A histidine stands near the start of a helix in the target, a Roadblock/LAMTOR2 domain-containing protein from unclassified Chloroflexota. Its ring offers both a flat face for packing and nitrogens for hydrogen bonding. Alanines and a leucine follow it along the helix, and two loops complete the site.

Target sequence: MIPTARHFHNPCYTFGMIAQYREDTLRSALQSLAETMPDVRAAVIVNVDGLVVASFPANADDVHDPTGEHSVAATTALIMGLAERTLERLAQGSLERVMIEGAEGTIGVYPCTDDATLAVLISKGAKLGLALTVARRTAQEIRAVLSK

Starting minibinder, 77 residues: SAEERLERKLKTAEAMALILTGDAKIAKELVDRVREAVKSGTFDVEETLAVVREKFAEKGVGELADFLEPFYRRLLR

Co-folded model of the target and the binder:
């Protein structure tokens, strides 16, 4: 069936309204992540098409801002691509997550679905155990929203 | 809208080209070319990727153009 049962049985819904509800729900998940981990500087959900589905904080569209949503999304796609190629070449299976720690912070990249990935930029010195737990839980929440 | 989604995708592609080449002018030129091709109904993925490879090669990073391939193959989906 090309249309979903929900779309077919409820003609008042439009694809635009359904997409907006999902985006709002995902944005709330990122806000909850940031409230739980005060050290979060940025969080982005990006899909395989390169579309930023949701971001924290909400960003201007300046691609030159290194912590803006588009820069984080591009960085995430590059990390995913290289990590997946590396695991394939080394026969180590599918990517589960990437953590890159720098002097001033860490970026964590968490595949949520086949089509969506969560990236979280956190300050150096954050409680890493808490960050891993909250980020994984947030990624599971995003999977549930996108999978229904 | 489809136009809003396209522009958001192009901004991600521009950011990626900027990261990979270090050249904001090249990054902007590439997405402007794509934007015009889509507007005029002449967008072709293989032609676009050839231009990306050429521009990246001018900066010595031609092999990194492959990172943009999934973006442009899925641009109008």

All structures and binding effects described here are computed, not measured.

The histidine is target His70. The binder's first helix lies across it and reaches both loops, while the fourth helix meets target Asp49, Gly50 and Leu78, among other residues. Each step mutates the baseline, the best design so far, and its mutations are discarded unless said to be kept.

## Step 1: Arg8Gln and Leu18Gly

In the binder's first helix, Arg8 rests on target Leu51, and Leu18 grazes target Val63 and His64. They become glutamine and glycine, and the predicted outcome for binding is an improvement. Both mutations are kept.

Gln8 hydrogen-bonds to target His70. Binder Glu14 gains a hydrogen bond to target His64, which binder Ala24 now also touches, although binder Lys11 loses its salt bridge to target Asp61. Removing the leucine may let His64 settle closer, but neither mutation is tested alone.

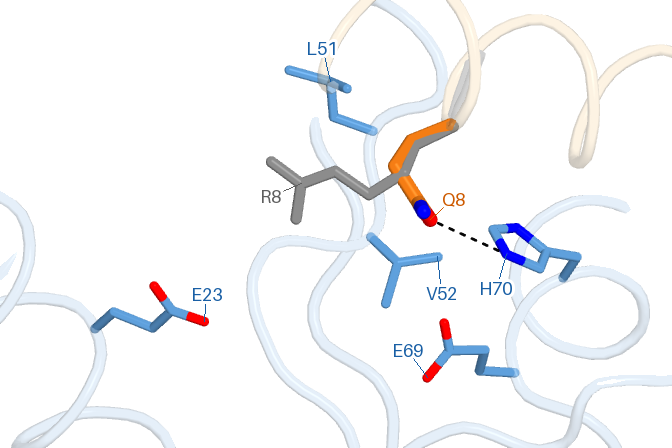
Arg8Gln, with the old side chain in gray, the new one in orange, and target residues including Leu51 and His70 in blue. The close-ups each come from a single predicted structure, whose polar contacts are dashed; the text counts only contacts that most of the models share.

## Step 2: Gln8His and Ala15Leu

Binder Gln8 and Ala15 both lie against target His70, the glutamine with a hydrogen bond. The variant with histidine and leucine in their places is predicted to perform far worse than the baseline.

His8 keeps the contact without the bond. Leu15 extends to target Ala74, and binder Glu14 loses its bond to target His64. Extra bulk at this close approach may shift the helix.

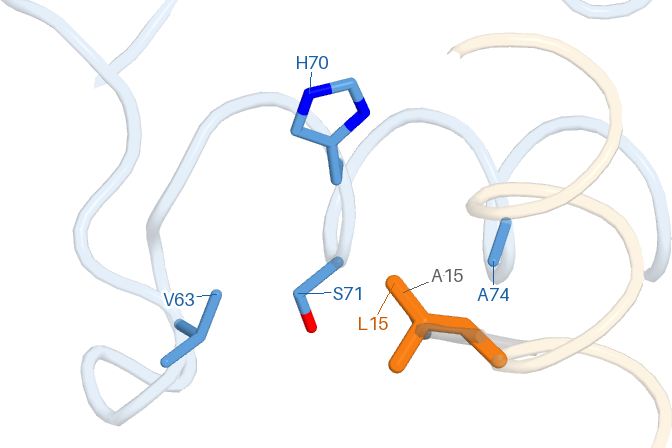
Ala15Leu beside target Val63, His70, Ser71 and Ala74.

## Step 3: Arg5Lys and Arg74Val

Binder Arg5 leans on target Leu51, and Arg74, in the fourth helix, forms a salt bridge with target Asp49. With lysine and valine substituted, the computed binding outlook is negative.

Lys5 still reaches Leu51, while Val74 touches Asp49 with no charge to offer it. The missing ion pair is the likelier cause.

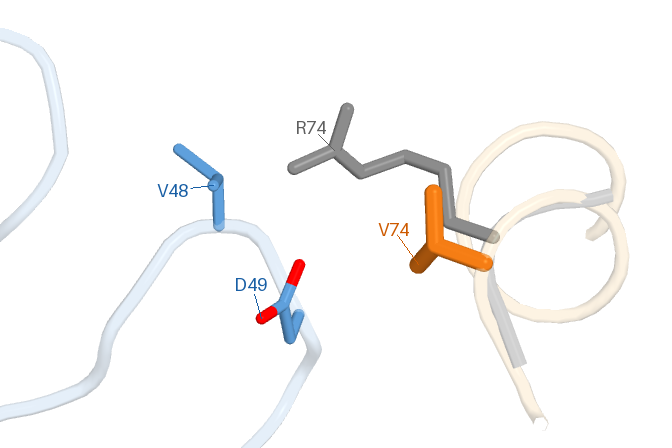
Arg74Val beside target Val48 and Asp49.

## Step 4: Phe71Tyr and Arg74Glu

Binder Phe71 covers target Gly50, next to the bridge between binder Arg74 and target Asp49. The takeaway for tyrosine and glutamate here is that predicted binding deteriorates sharply.

Tyr71 touches Asp49 as well as Gly50, but Glu74 has no stable partner, and binder Gln8 and Glu14 lose their hydrogen bonds to the target histidines. Repulsion between Glu74 and Asp49 plausibly contributes.

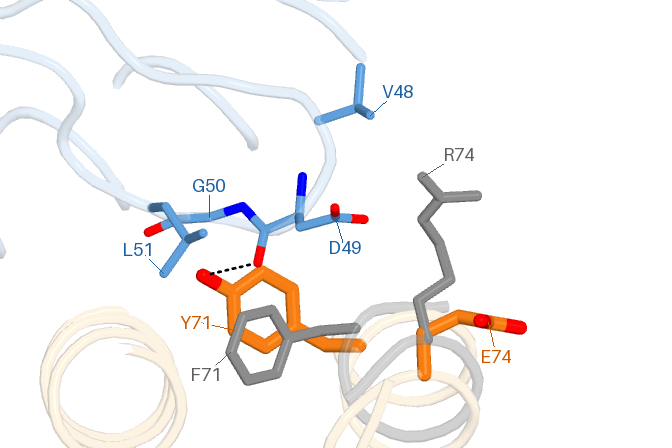
Phe71Tyr and Arg74Glu with target Val48, Asp49, Gly50 and Leu51.

## Step 5: Lys9Arg and Met16Leu

Binder Lys9 contacts target Asp49 and Leu51, and Met16, two turns along, lies over target Ala74 and Leu78. They become arginine and leucine, and the modelled outcome is a steep decline in binding.

Arg9 gains a salt bridge to Asp49 but leaves Leu51, and binder Gln8 loses its bond to target His70. Leu16 keeps both of methionine's partners, though its branched shape may fit them less well than a flexible chain does.

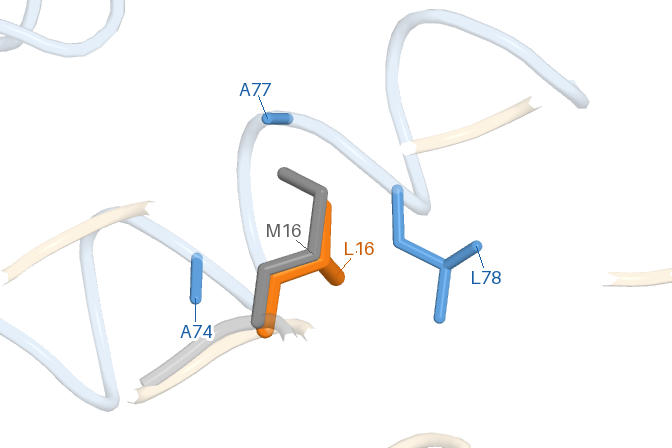
Met16Leu beside target Ala74, Ala77 and Leu78.

## Step 6: Lys11Gln and Ala24Leu

Binder Lys11 runs along target Val63 and His70, and Ala24, in the second helix, touches target His64. The variant carrying glutamine and leucine is expected to bind far less well than the baseline.

It cannot be placed reliably on the target, so there are no contacts to explain the loss.

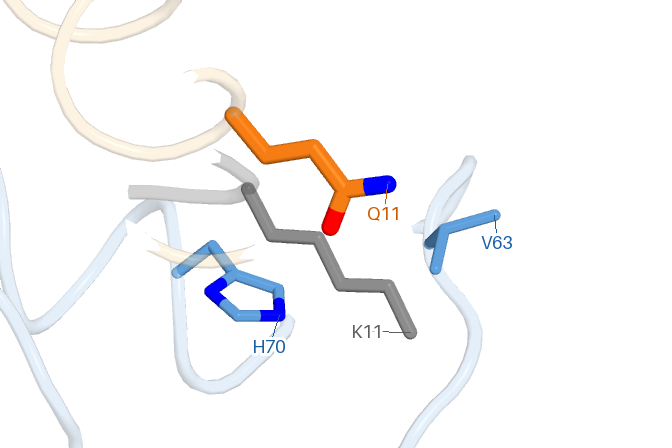
Lys11Gln with target Val63 and His70.

## Step 7: Gln8Met and Leu20Ala

Binder Gln8 bonds to target His70, and Leu20, late in the first helix, meets target Leu78. For methionine and alanine at these positions, the predicted outlook is strongly negative.

Met8 turns to target Leu51 and Val52, Ala20 scarcely reaches Leu78, and binder Glu14 leaves target Val63 and His64. A new salt bridge from binder Asp66 to target Arg85 apparently cannot make up for the lost hydrogen bonds and nonpolar cover.

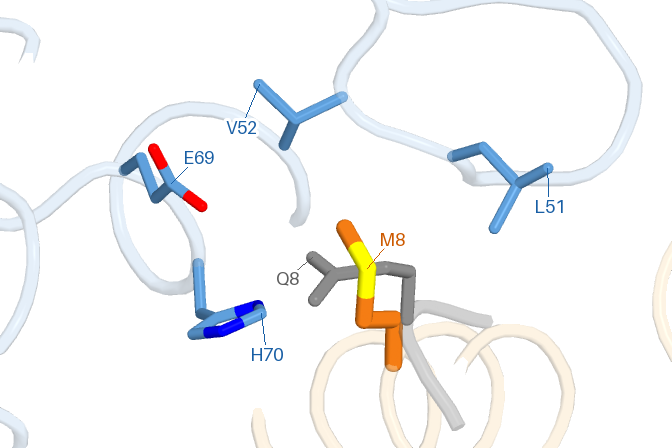
Gln8Met among target Leu51, Val52, Glu69 and His70.

## Step 8: Thr12Phe and Glu14Tyr

Binder Thr12 nestles against target Gly50, Ala73 and Ala74, hydrogen-bonding to the Gly50 backbone and to His70. Binder Glu14 touches target Val63 and bonds to His64. With phenylalanine and tyrosine in their places, computed binding deteriorates greatly.

Phe12 adds a contact with target Ala77 but has no hydroxyl to replace threonine's, and Tyr14 keeps only Val63. Binder Arg5, Ala15 and Ala24 also lose contacts, suggesting that the large rings push the surfaces apart.

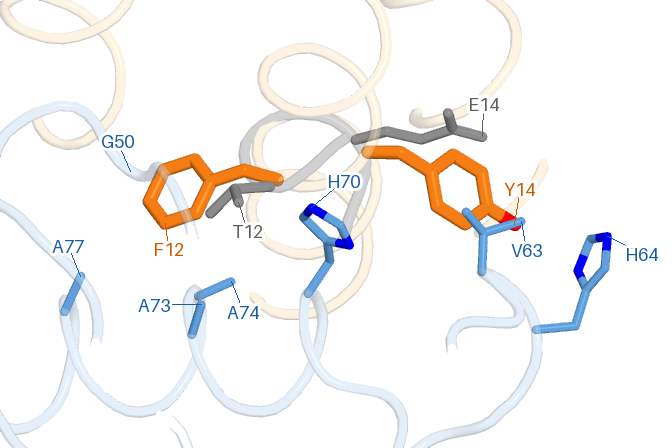
Thr12Phe and Glu14Tyr with target residues including Gly50, Val63, His64 and His70.

## Step 9: Leu20Gln and Phe71Tyr

Binder Leu20, on target Leu78, becomes glutamine, and binder Phe71, on target Gly50, becomes tyrosine. The predicted outcome is a large decline in binding.

Gln20 still meets Leu78, and Tyr71 adds target Asp49 and Ala77, so the contacts alone do not explain it. One possibility is the cost of stripping water from an amide and a hydroxyl that gain no hydrogen bonds to the target.

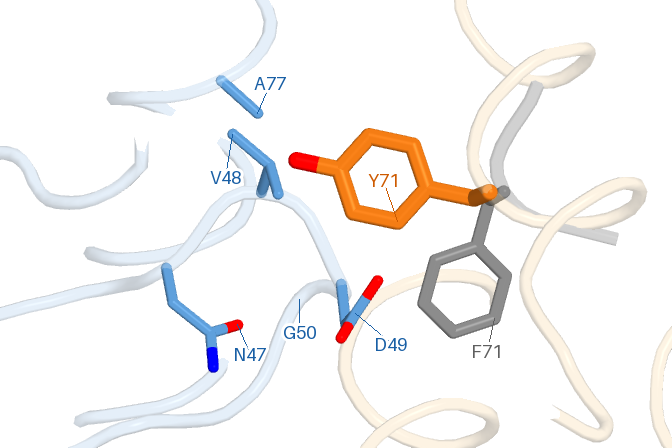
Phe71Tyr near target Asp49, Gly50 and Ala77.

## Step 10: Lys9Arg and Phe67Leu

Binder Lys9 touches target Asp49 and Leu51, and Phe67, in the fourth helix, rests on target Leu78. The variant with arginine and leucine is modelled to perform far worse than the baseline.

No dependable arrangement of the complex emerges. Lys9Arg is shared with step 5, which casts suspicion on it without isolating it.

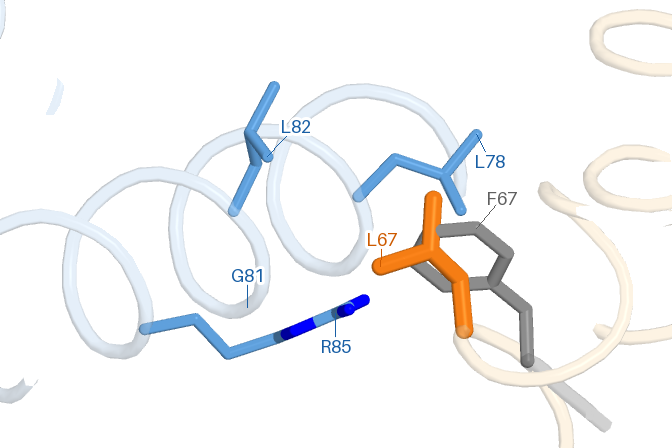
Phe67Leu with target Leu78, Gly81, Leu82 and Arg85.

## Step 11: Lys11His and Ala24Ile

Binder Lys11 spans target Val63 and His70, and binder Ala24 sits against target His64. With histidine and isoleucine there, the expected binding outlook is strongly negative.

His11 retains only His70, Ile24 makes no lasting contact, and binder Gln8 and Glu14 lose their bonds to the target histidines. Together with step 6, this suggests that lysine's long chain is useful at position 11, that nonpolar bulk is unwelcome at 24, or both.

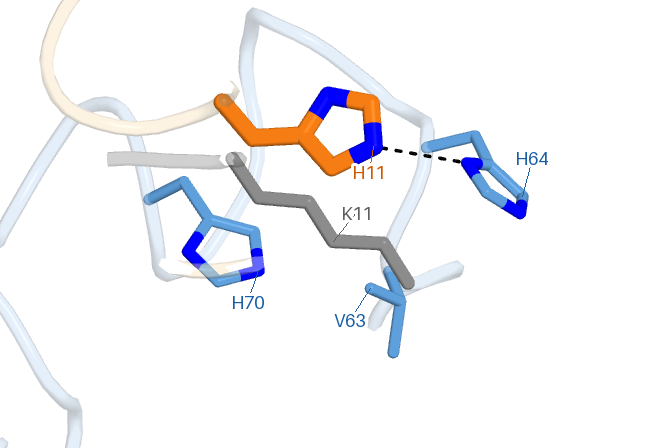
Lys11His beside target Val63, His64 and His70.

## Step 12: Ala24Tyr and Arg74Lys

Binder Ala24 touches target His64, and binder Arg74 pairs with target Asp49. The takeaway for tyrosine and lysine is that predicted binding deteriorates.

Tyr24 lies on His64, perhaps displacing binder Glu14, which loses its hold there. Lys74 touches Asp49 without a salt bridge, although binder Lys11 regains one with target Asp61. Positive charge alone seems insufficient at position 74, where arginine's reach and forked tip may suit the carboxylate better.

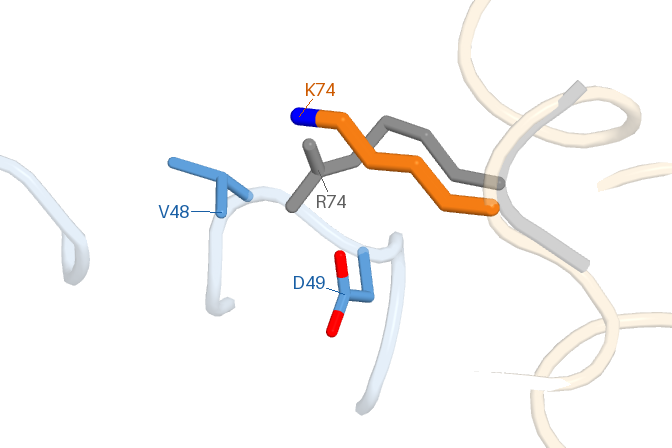
Arg74Lys beside target Val48 and Asp49.

## Step 13: Ala24Glu and Val52Ala

Binder Ala24, against target His64, becomes glutamate. The binder's own Val52, in the third helix and without a regular target partner, becomes alanine. The computed outcome for binding is an improvement, and both mutations are kept.

Glu24 maintains the His64 contact without dislodging binder Glu14, and binder Arg74 regains target Val48. A flexible acid may suit the histidine better than leucine, isoleucine or tyrosine does, though Ala52 could also act indirectly through the fold.

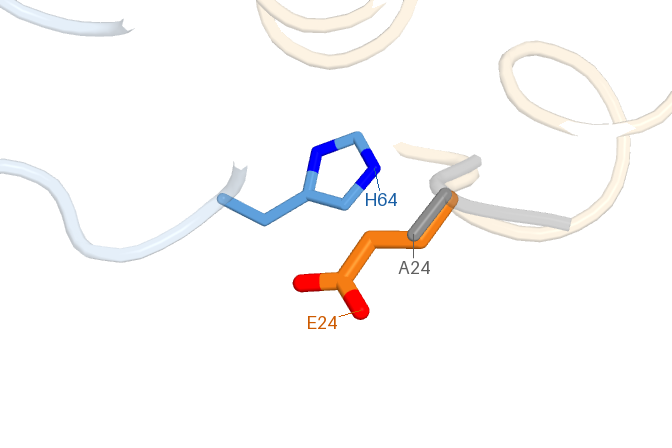
Ala24Glu beside target His64.

## Step 14: Gly62Pro and Phe67Glu

In the binder's fourth helix, Gly62 makes no consistent target contact, and Phe67 rests on target Leu78. The variant with proline and glutamate is predicted to perform better than the baseline, and both mutations are kept.

Pro62 stays off the interface and Glu67 still touches Leu78, so the contacts leave the gain unexplained. Proline may stiffen the backbone, and glutamate may benefit from nearby target Arg85, although no salt bridge appears.

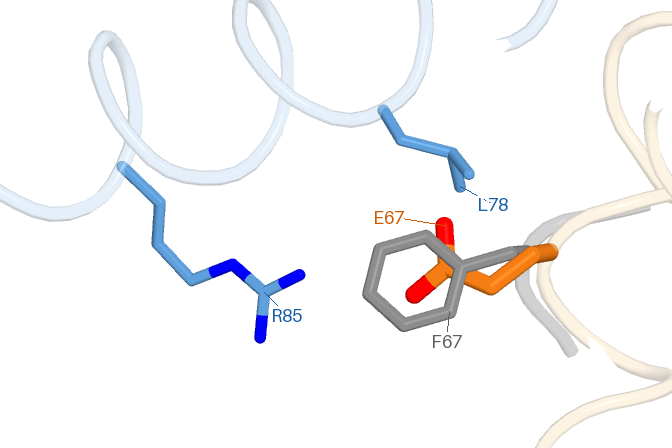
Phe67Glu with target Leu78 and Arg85.

## Step 15: Gln8Arg and Met16Leu

Binder Gln8 now touches target Leu51 while bonding to His70, and binder Met16 covers target Ala74 and Leu78. With arginine restored and leucine introduced, the modelled binding outlook is negative.

Arg8 keeps only Leu51, while Leu16 retains both partners and binder Lys9 gains a salt bridge to target Asp49. Like histidine and methionine at position 8, arginine lacks the His70 bond, a likely contributor to the decline.

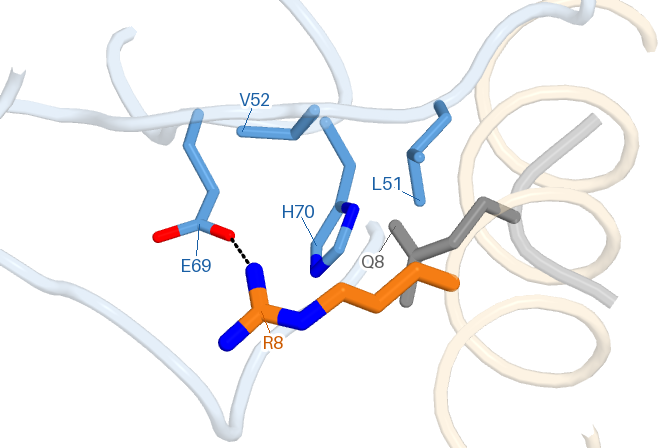
Gln8Arg among target Leu51, Val52, Glu69 and His70.

## Step 16: Arg5Val and Ile19Thr

Binder Arg5 lies on target Leu51, while binder Ile19 only brushes target Ser71, Ala74, Thr75 and Leu78. The takeaway for valine and threonine is that predicted binding deteriorates sharply.

Val5 hardly reaches Leu51, and Thr19 keeps just a faint contact with Leu78. Both replacements are smaller, so lost surface coverage is a plausible cause.

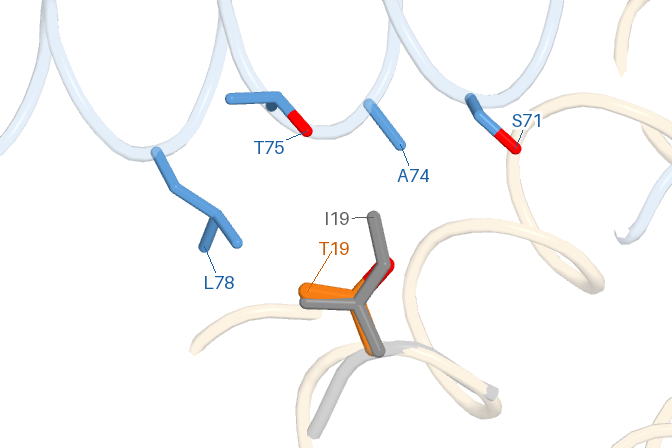
Ile19Thr beside target Ser71, Ala74, Thr75 and Leu78.

## The resulting design

The best design is that of step 14, carrying Arg8Gln, Leu18Gly, Ala24Glu, Val52Ala, Gly62Pro and Phe67Glu. It is predicted to bind far better than the starting design.

Final sequence: SAEERLEQKLKTAEAMAGILTGDEKIAKELVDRVREAVKSGTFDVEETLAVAREKFAEKGVPELADELEPFYRRLLR

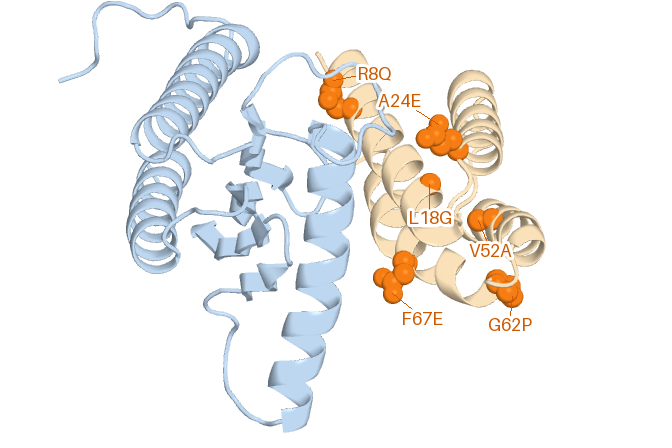
The final complex, with the target in pale blue, the binder in pale orange, and side chains that differ from the start as orange spheres.

## What the target asks of a binder

The predictions favor a first helix with well-placed polar groups: glutamine at position 8 for target His70, a compact threonine at 12 for the target Gly50 backbone, and glutamate at 14 for target His64. Long side chains at 5 and 11 cover target Leu51 and Val63, while binder Met16, Ile19 and Leu20 give target Ala74 and Leu78 a nonpolar surround. In the fourth helix, the favored residues are phenylalanine at 71 over target Gly50 and arginine at 74 for target Asp49. Glutamate is accommodated at binder positions 24 and 67.

Because the mutations come in pairs, each preference is an inference. With that caution, the predictions argue against bulk at binder positions 12 and 15, large hydrophobic groups at 24, arginine at 9, leucine at 16, and added polarity at 19, 20 or 71. They also disfavor trading the hydrogen bonds to the two target histidines for a new salt bridge elsewhere.